# Shaping an antibody against a rhodanese-like domain

The starting design is an antibody Fv that sits on a largely helical face of its target, a rhodanese-like domain-containing protein from a Candidatus Competibacteraceae bacterium. All structures and binding verdicts here come from computation, not measurement.

Target: MSLRKIAIAVGLLLTAVAGAEPVQDIDNTQLQDLIAAGVPVIDVRTAGEWQQTGIIAGSHLMTFFDEQGKYDAQGWLQALQRIAQPDQPVALICATGGRTKAIGQFLNTQVGYQQVYNVGEGIYAWMKAGHEVVPVE

Starting design: VH: EVQLVESGGGLVQPGGSLRLSCAASGYPLFFDDLHWVRQAPGKGLEWVGMISPRSGYTRFNPNFKDRFTISADTSKNTAYLQMNSLRAEDTAVYYCATDRDGGIGLDYWGQGTLVTVSS VL: DIQMTQSPSSLSASVGDRVTITCKSSQSVLHPVLGLNLLAWYQQKPGKAPKLLIYWASDLESGVPSRFSGSGSGTDFTLTISSLQPEDFATYYCQQSNSDPLTFGQGTKVEIK

A model of the two together, with the target as the first chain:
């Protein structure tokens, strides 16, 4: 590829990188790969839900919506930024993927997180596939 | 495969009561929000209410709050709509439907059960 | 309550036609923090349960053909069928979930010409 073609492709890539990637729905295999790569996993469920199912070992337990659907997005985001900055990858998990699809869209389009992974079937699919969960300590 | 099956519909006189069941199979009901939606003959869709089986939290259309209650028994993978003080205008097909983790929309629907309120 | 008004109430069209249906809400359905338009579209055939087509105004549900698309923001929304197929003759409903009670539009019946 000539330097001129590379410069055009680099200019387009820089524009694409400056624009966040769409939120990616991932499966269990992709989640295992991200965990192995050191990507933080944020479990956005409630404490009652963690007690009922357990958690993926090493997950960051950060309730976004309480049991009544209330939230503090700024406080939650401040906590997230101590774990991952907007230019760093983050994986989100909830029960079956709906809450984290919405929260992921918020992080991507409103906050500017560039690499957001949504566990598309949530902890349910992880457990159904026989993957390990651990008790909340 | 994921299925929702409503039952308990039928003919009831005005002032009567009826309990509808929504039995889920192919996935645990615990994980999703469950809604009741009704459709009177030849009419549009009307939201009745919902339950979050994870917490037992419910929300209702105010038109039904005093007469209807929603519950779930996760050990039976079943949700219920208890309807009291039934009126002719409550005649409808009643659907249960899931909202996947409460964030997307009503993505699985049962086929509905007919409730007819008539003397 | 947020009222949802669809236009037209019914339409007749031929296979291959481009069809547009509008939905207007009496109040914004934009979630103020998430930035998502909490607006869904459903298809219902006679004697059948509704089927989710589109959520968040423009996101296509899994398994829904790409000829369906949604657009709009705030209070004004459009469902488009780019090339109508025989299986698309149905009634279509919009539905908001930004405020309780959840409310549906009155429906738009799409009939064969």
């Amino acid at each position: 590829m000539s330097l001129r073609k590379i410069a055009i492709a680099v200019g387009l890539l820089l524009t694409a990188v400056a624009g966040a990637e769409p939120v990616q729905d991932i499966d269990n295999t992709q989640l295992q790969d991200l965990i192995a790569a050191g990507v933080p996993v944020i479990d956005v469920r409630t404490a009652g839900e963690w007690q009922q199912t357990g958690i993926i070992a090493g997950s960051h337990l950060m309730t976004f919506f309480d049991e009544q659907g209330k939230y503090d997005a700024q406080g939650w985001l401040q906590a997230l930024q101590r774990i991952a900055q907007p230019d760093q990858p983050v994986a989100l998990i909830c029960a079956t993927g709906g809450r984290t699809k919405a929260i992921g869209q918020f992080l991507n389009t409103q906050v500017g997180y560039q690499q957001v992974y949504n566990v598309g079937e949530g902890i349910y699919a992880w457990m159904k596939a026989g993957h390990e969960v651990v008790p909340v300590e | 495969e994921v299925q929702l099956v409503e039952s308990g519909g039928g003919l009831v006189q005005p002032g009567g009561s009826l309990r509808l069941s929504c039995a889920a199979s192919g996935y645990p009901l615990f994980f999703d929000d469950l809604h009741w939606v009704r459709q009177a003959p030849g009419k549009g869709l009307e939201w009745v209410g919902m339950i979050s089986p994870r917490s037992g939290y419910t929300r209702f259309n105010p038109n039904f709050k005093d007469r209807f209650t929603i519950s779930a028994d996760t050990s039976k993978n079943t949700a219920y709509l208890q309807m009291n003080s039934l009126r002719a205008e409550d005649t409808a097909v009643y659907y249960c439907a899931t909202d996947r983790d409460g964030g997307i929309g009503l993505d699985y629907w049962g086929q509905g059960t007919l409730v007819t309120v008539s003397s | 309550d947020i009222q949802m008004t669809q236009s037209p109430s019914s339409l007749s069209a031929s296979v291959g036609d481009r069809v547009t249906i509008t939905c207007k809400s009496s109040q914004s359905v934009l979630h103020p923090v998430l930035g998502l338009n909490l607006l869904a579209w459903y298809q219902q055939k006679p004697g059948k349960a509704p089927k989710l087509l589109i959520y968040w105004a423009s996101d296509l549900e899994s398994g829904v053909p790409s000829r369906f698309s949604g657009s709009g923001s705030g209070t004004d929304f459009t469902l488009t069928i780019s090339s109508l197929q025989p299986e698309d003759f149905a009634t279509y409903y919009c539905q908001q979930s930004n405020s309780d009670p959840l409310t549906f539009g009155q429906g738009t019946k799409v009939e064969i010409k």

Numbering is sequential along each chain. Heavy-chain Phe31 nestles among target Thr53, Ala95, Thr96 and Tyr124, while heavy-chain Arg54 and Asp101 form salt bridges with target Glu49 and Arg99, respectively. The light chain covers target Tyr71 and the helix running through Lys101 and Phe106. Each mutant is compared with the parent, the best design so far.

## Mutant 1

Q: Going by prediction, would I regret ordering heavy-chain D32L with G103R?

A: Not really; predicted binding is about the same, and the parent stays. Leu32 gives up aspartate's hydrogen bond to target Thr96. Arg103 reaches target Phe65 and Ala102, where glycine only grazed Gly98. Loss and gain may cancel.

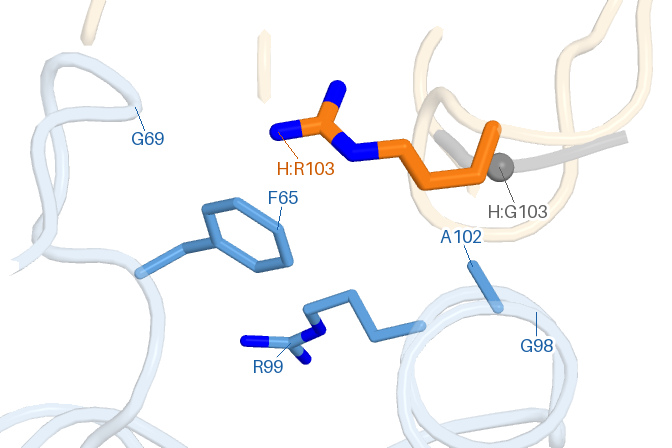
Heavy-chain G103R near target Phe65, Arg99 and Ala102, with the old side chain gray, the new one orange and target residues blue. Here and below, any dashes link polar atoms that lie close in one sampled model; the description keeps to bonds found in a majority of the models.

## Mutant 2

Q: Is heavy-chain R100K with light-chain L30I and H31M predicted to be better, worse or a tie?

A: Better, so all three carry forward. Lys100 rests against target Thr96 without arginine's hydrogen bond to its backbone, and position 30 makes no lasting contact either way. Met31 trades histidine's hydrogen bond to target Tyr71 for contact with both Phe65 and Tyr71, and light-chain Pro32 gains a backbone hydrogen bond to that tyrosine. Flexible, nonpolar methionine plausibly suits this aromatic patch, though no change is isolated.

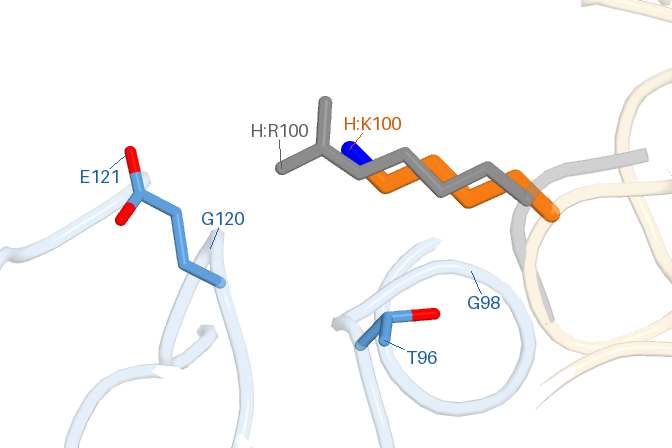
Heavy-chain R100K near target Thr96 and Gly98.

## Mutant 3

Q: Should heavy-chain Y27F and Y57K with light-chain Y55E be expected to keep, gain or lose binding?

A: They are expected to lose a great deal, and the parent stays. In the parent, these tyrosines lie against target Tyr124, Gln68 and Lys101, respectively. The mutant cannot be placed reliably, so there are no new contacts to explain the loss.

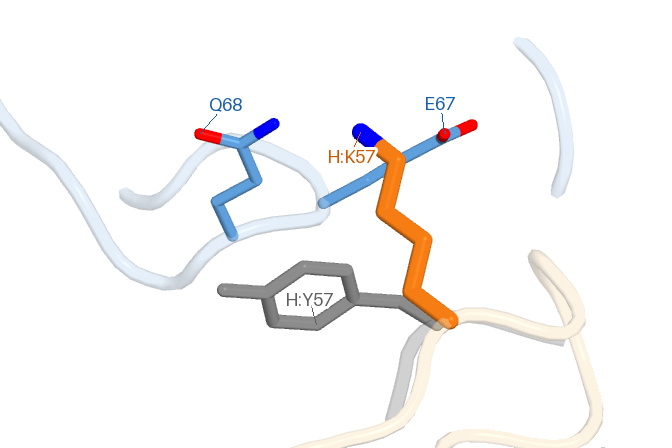
Heavy-chain Y57K, overlaid on the parent's pose, near target Glu67 and Gln68.

## Mutant 4

Q: Heavy-chain Y27F alone would impair recognition of the target. True?

A: Not true; predicted recognition holds steady, and the parent stays. Phenylalanine only brushes target Tyr124, so the hydroxyl seems dispensable. Mutant 3's loss therefore probably involves the charges introduced at heavy-chain 57 or light-chain 55.

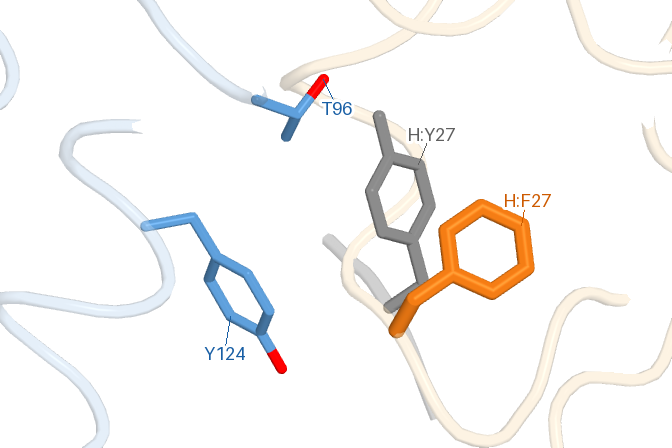
Heavy-chain Y27F near target Thr96 and Tyr124.

## Mutant 5

Q: Are heavy-chain D33Y and K100R with light-chain D59E enhancing, neutral or detrimental for predicted affinity?

A: Roughly neutral, so none is kept. Positions 33 and 59 make no lasting target contact before or after. Arg100 touches target Thr96 more lightly than lysine and skims Gly98. Either basic residue appears acceptable, which points toward the light chain for mutant 2's gain.

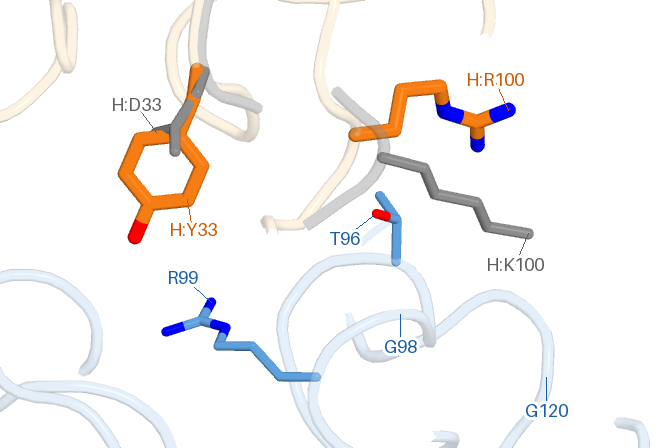
Heavy-chain K100R and D33Y, with target Thr96, Gly98 and Arg99.

## Mutant 6

Q: Heavy-chain R54Y: keep or toss, on modelled binding?

A: Toss; modelled binding worsens. Tyrosine still lies against target Glu49 but cannot form arginine's salt bridge. That pairing seems to outweigh any repulsion between arginine and nearby target Arg99.

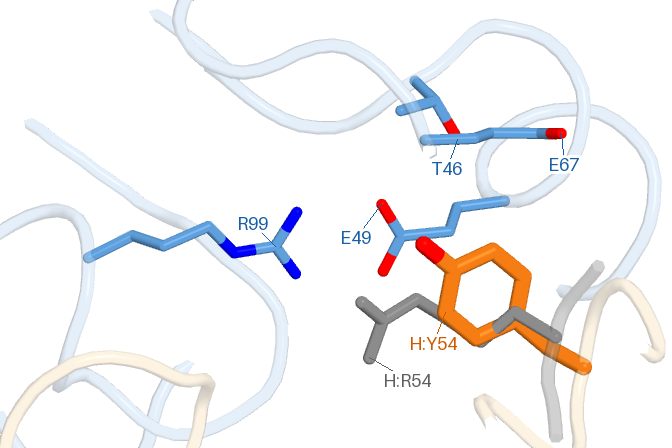
Heavy-chain R54Y near target Glu49 and Arg99.

## Mutant 7

Q: Would I regret ordering heavy-chain F30V with light-chain P32G?

A: Probably; predicted binding is far worse, and both are dropped. Valine scarcely reaches target Gln52, where phenylalanine rested. Gly32 loses proline's backbone hydrogen bond to target Tyr71, and its light-chain neighbours lose contact with target Tyr71, Ala73 and Phe106. Rigid proline may hold this loop in shape, although either change could be responsible.

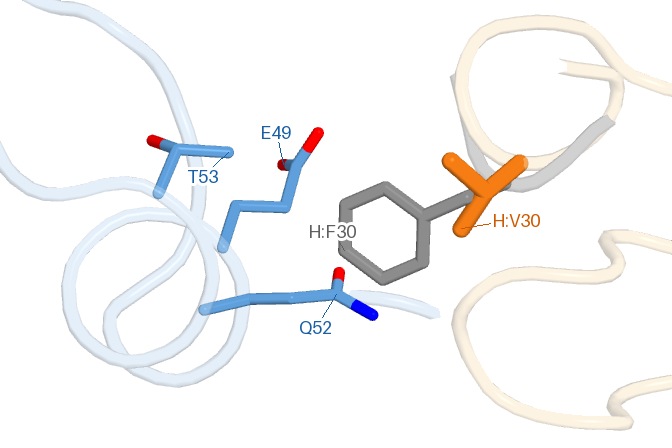
Heavy-chain F30V near target Glu49, Gln52 and Thr53.

## Mutant 8

Q: Which tag fits heavy-chain I104E in the prediction: better, worse or tie?

A: Better, and it becomes the parent. Isoleucine sat against target Gly98, whereas glutamate forms a salt bridge with target Lys101. Light-chain Trp56 also gains contact with target Gln105. Offering an acid to this basic stretch is the likely benefit.

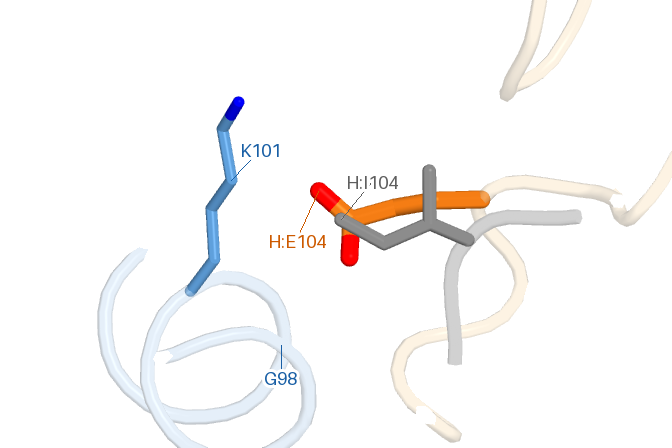
Heavy-chain I104E near target Gly98 and Lys101.

## Mutant 9

Q: Is heavy-chain D33Y with Y57F expected to keep, gain or lose binding?

A: It is likely to lose binding, so the parent stays. Phe57 meets target Gln68 as tyrosine did. Tyr33 grazes target Glu67, while heavy-chain Ser55 loses contact with it. These small differences do not clearly explain the result.

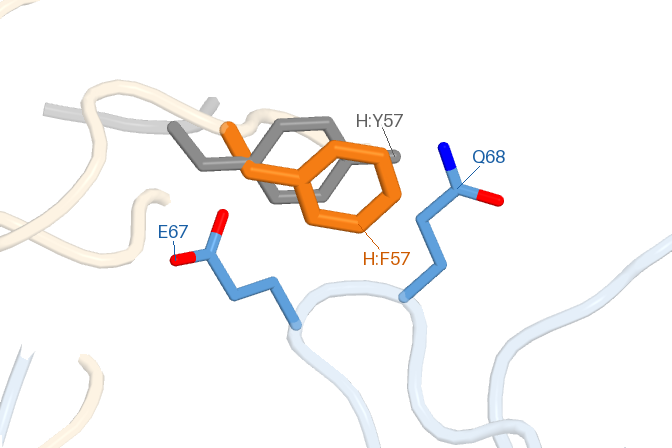
Heavy-chain Y57F near target Glu67 and Gln68.

## Mutant 10

Q: Heavy-chain F30L and D101F with light-chain W56Y would impair recognition. True?

A: True; predicted recognition suffers, and none is kept. Leu30 still reaches target Gln52. Phe101 adds target Phe65 to aspartate's remaining contact with Arg99. Tyr56 only skims the target helix where tryptophan covered Lys101, Ala102 and Gln105. The smaller ring is a plausible cause, but is not tested alone.

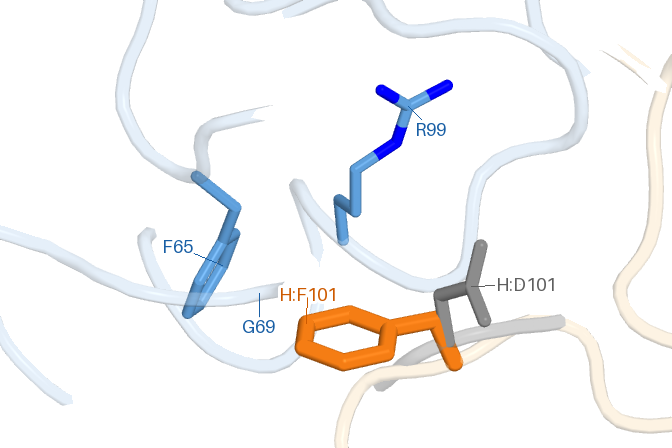
Heavy-chain D101F near target Phe65 and Arg99.

## Mutant 11

Q: How would you classify heavy-chain K100N with light-chain V33W for predicted affinity?

A: Detrimental, so the parent stays. Asn100 settles against target Gly98 but lacks the charge of lysine, which lightly touched Thr96, Gly98 and Arg99. Bulky Trp33 keeps target Ala73 but exchanges valine's nonpolar partner Phe106 for Gln74. Either could be costly.

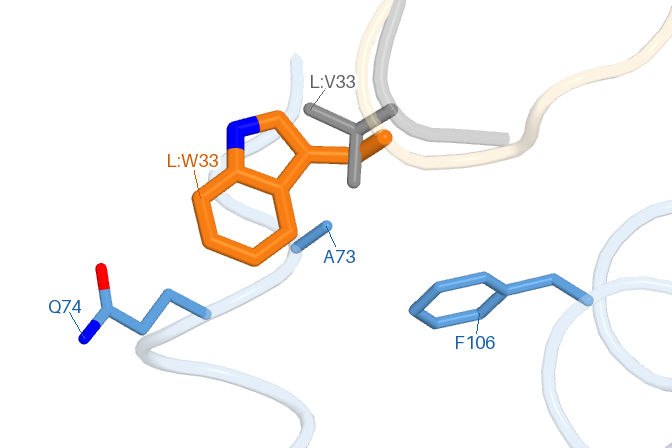
Light-chain V33W near target Ala73, Gln74 and Phe106.

## Mutant 12

Q: Heavy-chain Y57F with D101G: keep or toss?

A: Keep both; predicted binding improves. Phe57 preserves the contact with target Gln68. Gly101 only brushes target Phe65 and Arg99, so added contact does not explain the gain. Since Y57F also appears in the weaker mutant 9, glycine is the likelier contributor, perhaps by letting the loop relax, but it is not isolated.

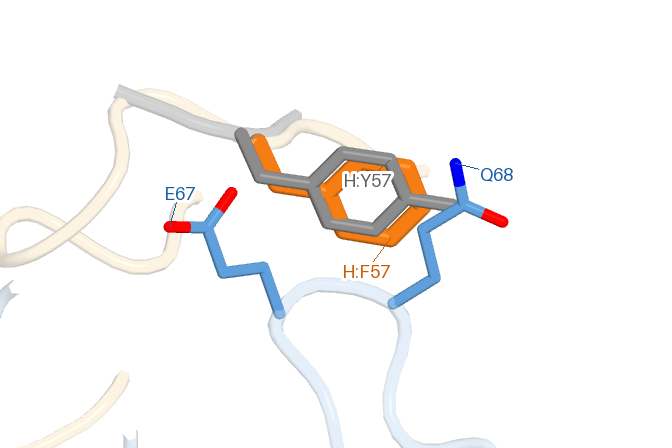
Heavy-chain Y57F beside target Glu67 and Gln68.

## Mutant 13

Q: Would I regret ordering heavy-chain K100L?

A: Probably; predicted binding falls sharply, and the parent stays. Leucine loses lysine's light contacts with target Thr96, Gly98 and Arg99. The antibody shifts, separating heavy-chain Tyr27 from target Tyr124 and heavy-chain Glu104 from target Gly98. A long, basic side chain may support this pose, consistent with the arginine and asparagine mutants.

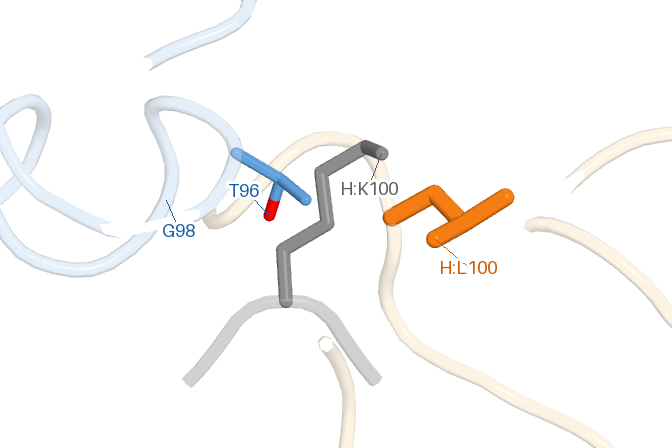
Heavy-chain K100L near target Thr96 and Gly98.

## Mutant 14

Q: Is heavy-chain Y27W with F57I and G101N predicted to be better, worse or a tie?

A: Far worse, and none is kept. The changes enlarge the ring beside target Tyr124, remove the ring against Gln68 and add a side chain near Phe65 and Arg99. No trustworthy pose emerges, so the cause remains open.

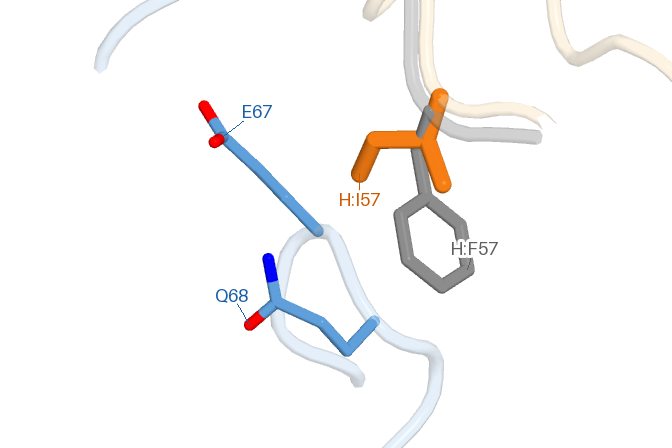
Heavy-chain F57I near target Glu67 and Gln68.

## What this target wants

The best design is mutant 12, with a confidently modelled interface and far better predicted binding than the start. It carries heavy-chain Y57F, R100K, D101G and I104E, plus light-chain L30I and H31M.

Final design: VH: EVQLVESGGGLVQPGGSLRLSCAASGYPLFFDDLHWVRQAPGKGLEWVGMISPRSGFTRFNPNFKDRFTISADTSKNTAYLQMNSLRAEDTAVYYCATDKGGGEGLDYWGQGTLVTVSS VL: DIQMTQSPSSLSASVGDRVTITCKSSQSVIMPVLGLNLLAWYQQKPGKAPKLLIYWASDLESGVPSRFSGSGSGTDFTLTISSLQPEDFATYYCQQSNSDPLTFGQGTKVEIK

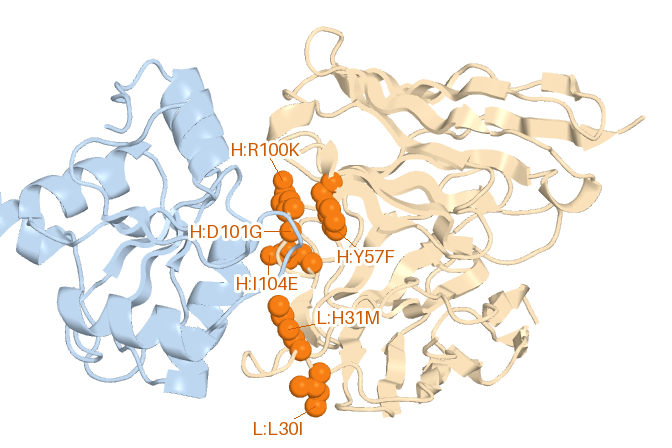
The final complex, target pale blue and antibody pale orange, with side chains that differ from the start as orange spheres.

On the heavy chain, the predictions favor Arg54 opposite target Glu49, lysine or arginine at 100, and glutamate at 104 near target Lys101, although the final model shows Glu104 against Gly98 without that salt bridge. Rings at 27, 30 and 57 meet target Tyr124, Gln52 and Gln68, and Phe31, never varied, keeps its broad contact. Glycine at 101 is favored alongside Phe57.

On the light chain, the predictions favor a nonpolar Met31, Pro32, Val33 and Leu34 loop over target Phe64, Phe65, Tyr71 and Phe106, with Tyr55 and Trp56 against the Lys101 helix.

The clearest changes to avoid are heavy-chain R54Y and K100L, each of which removes a positive charge and lowers predicted binding by itself. Losing the ring at heavy-chain 57, shrinking heavy-chain Phe30, or replacing light-chain Pro32, Val33, Tyr55 or Trp56 also looks risky, though that evidence comes only from combined changes.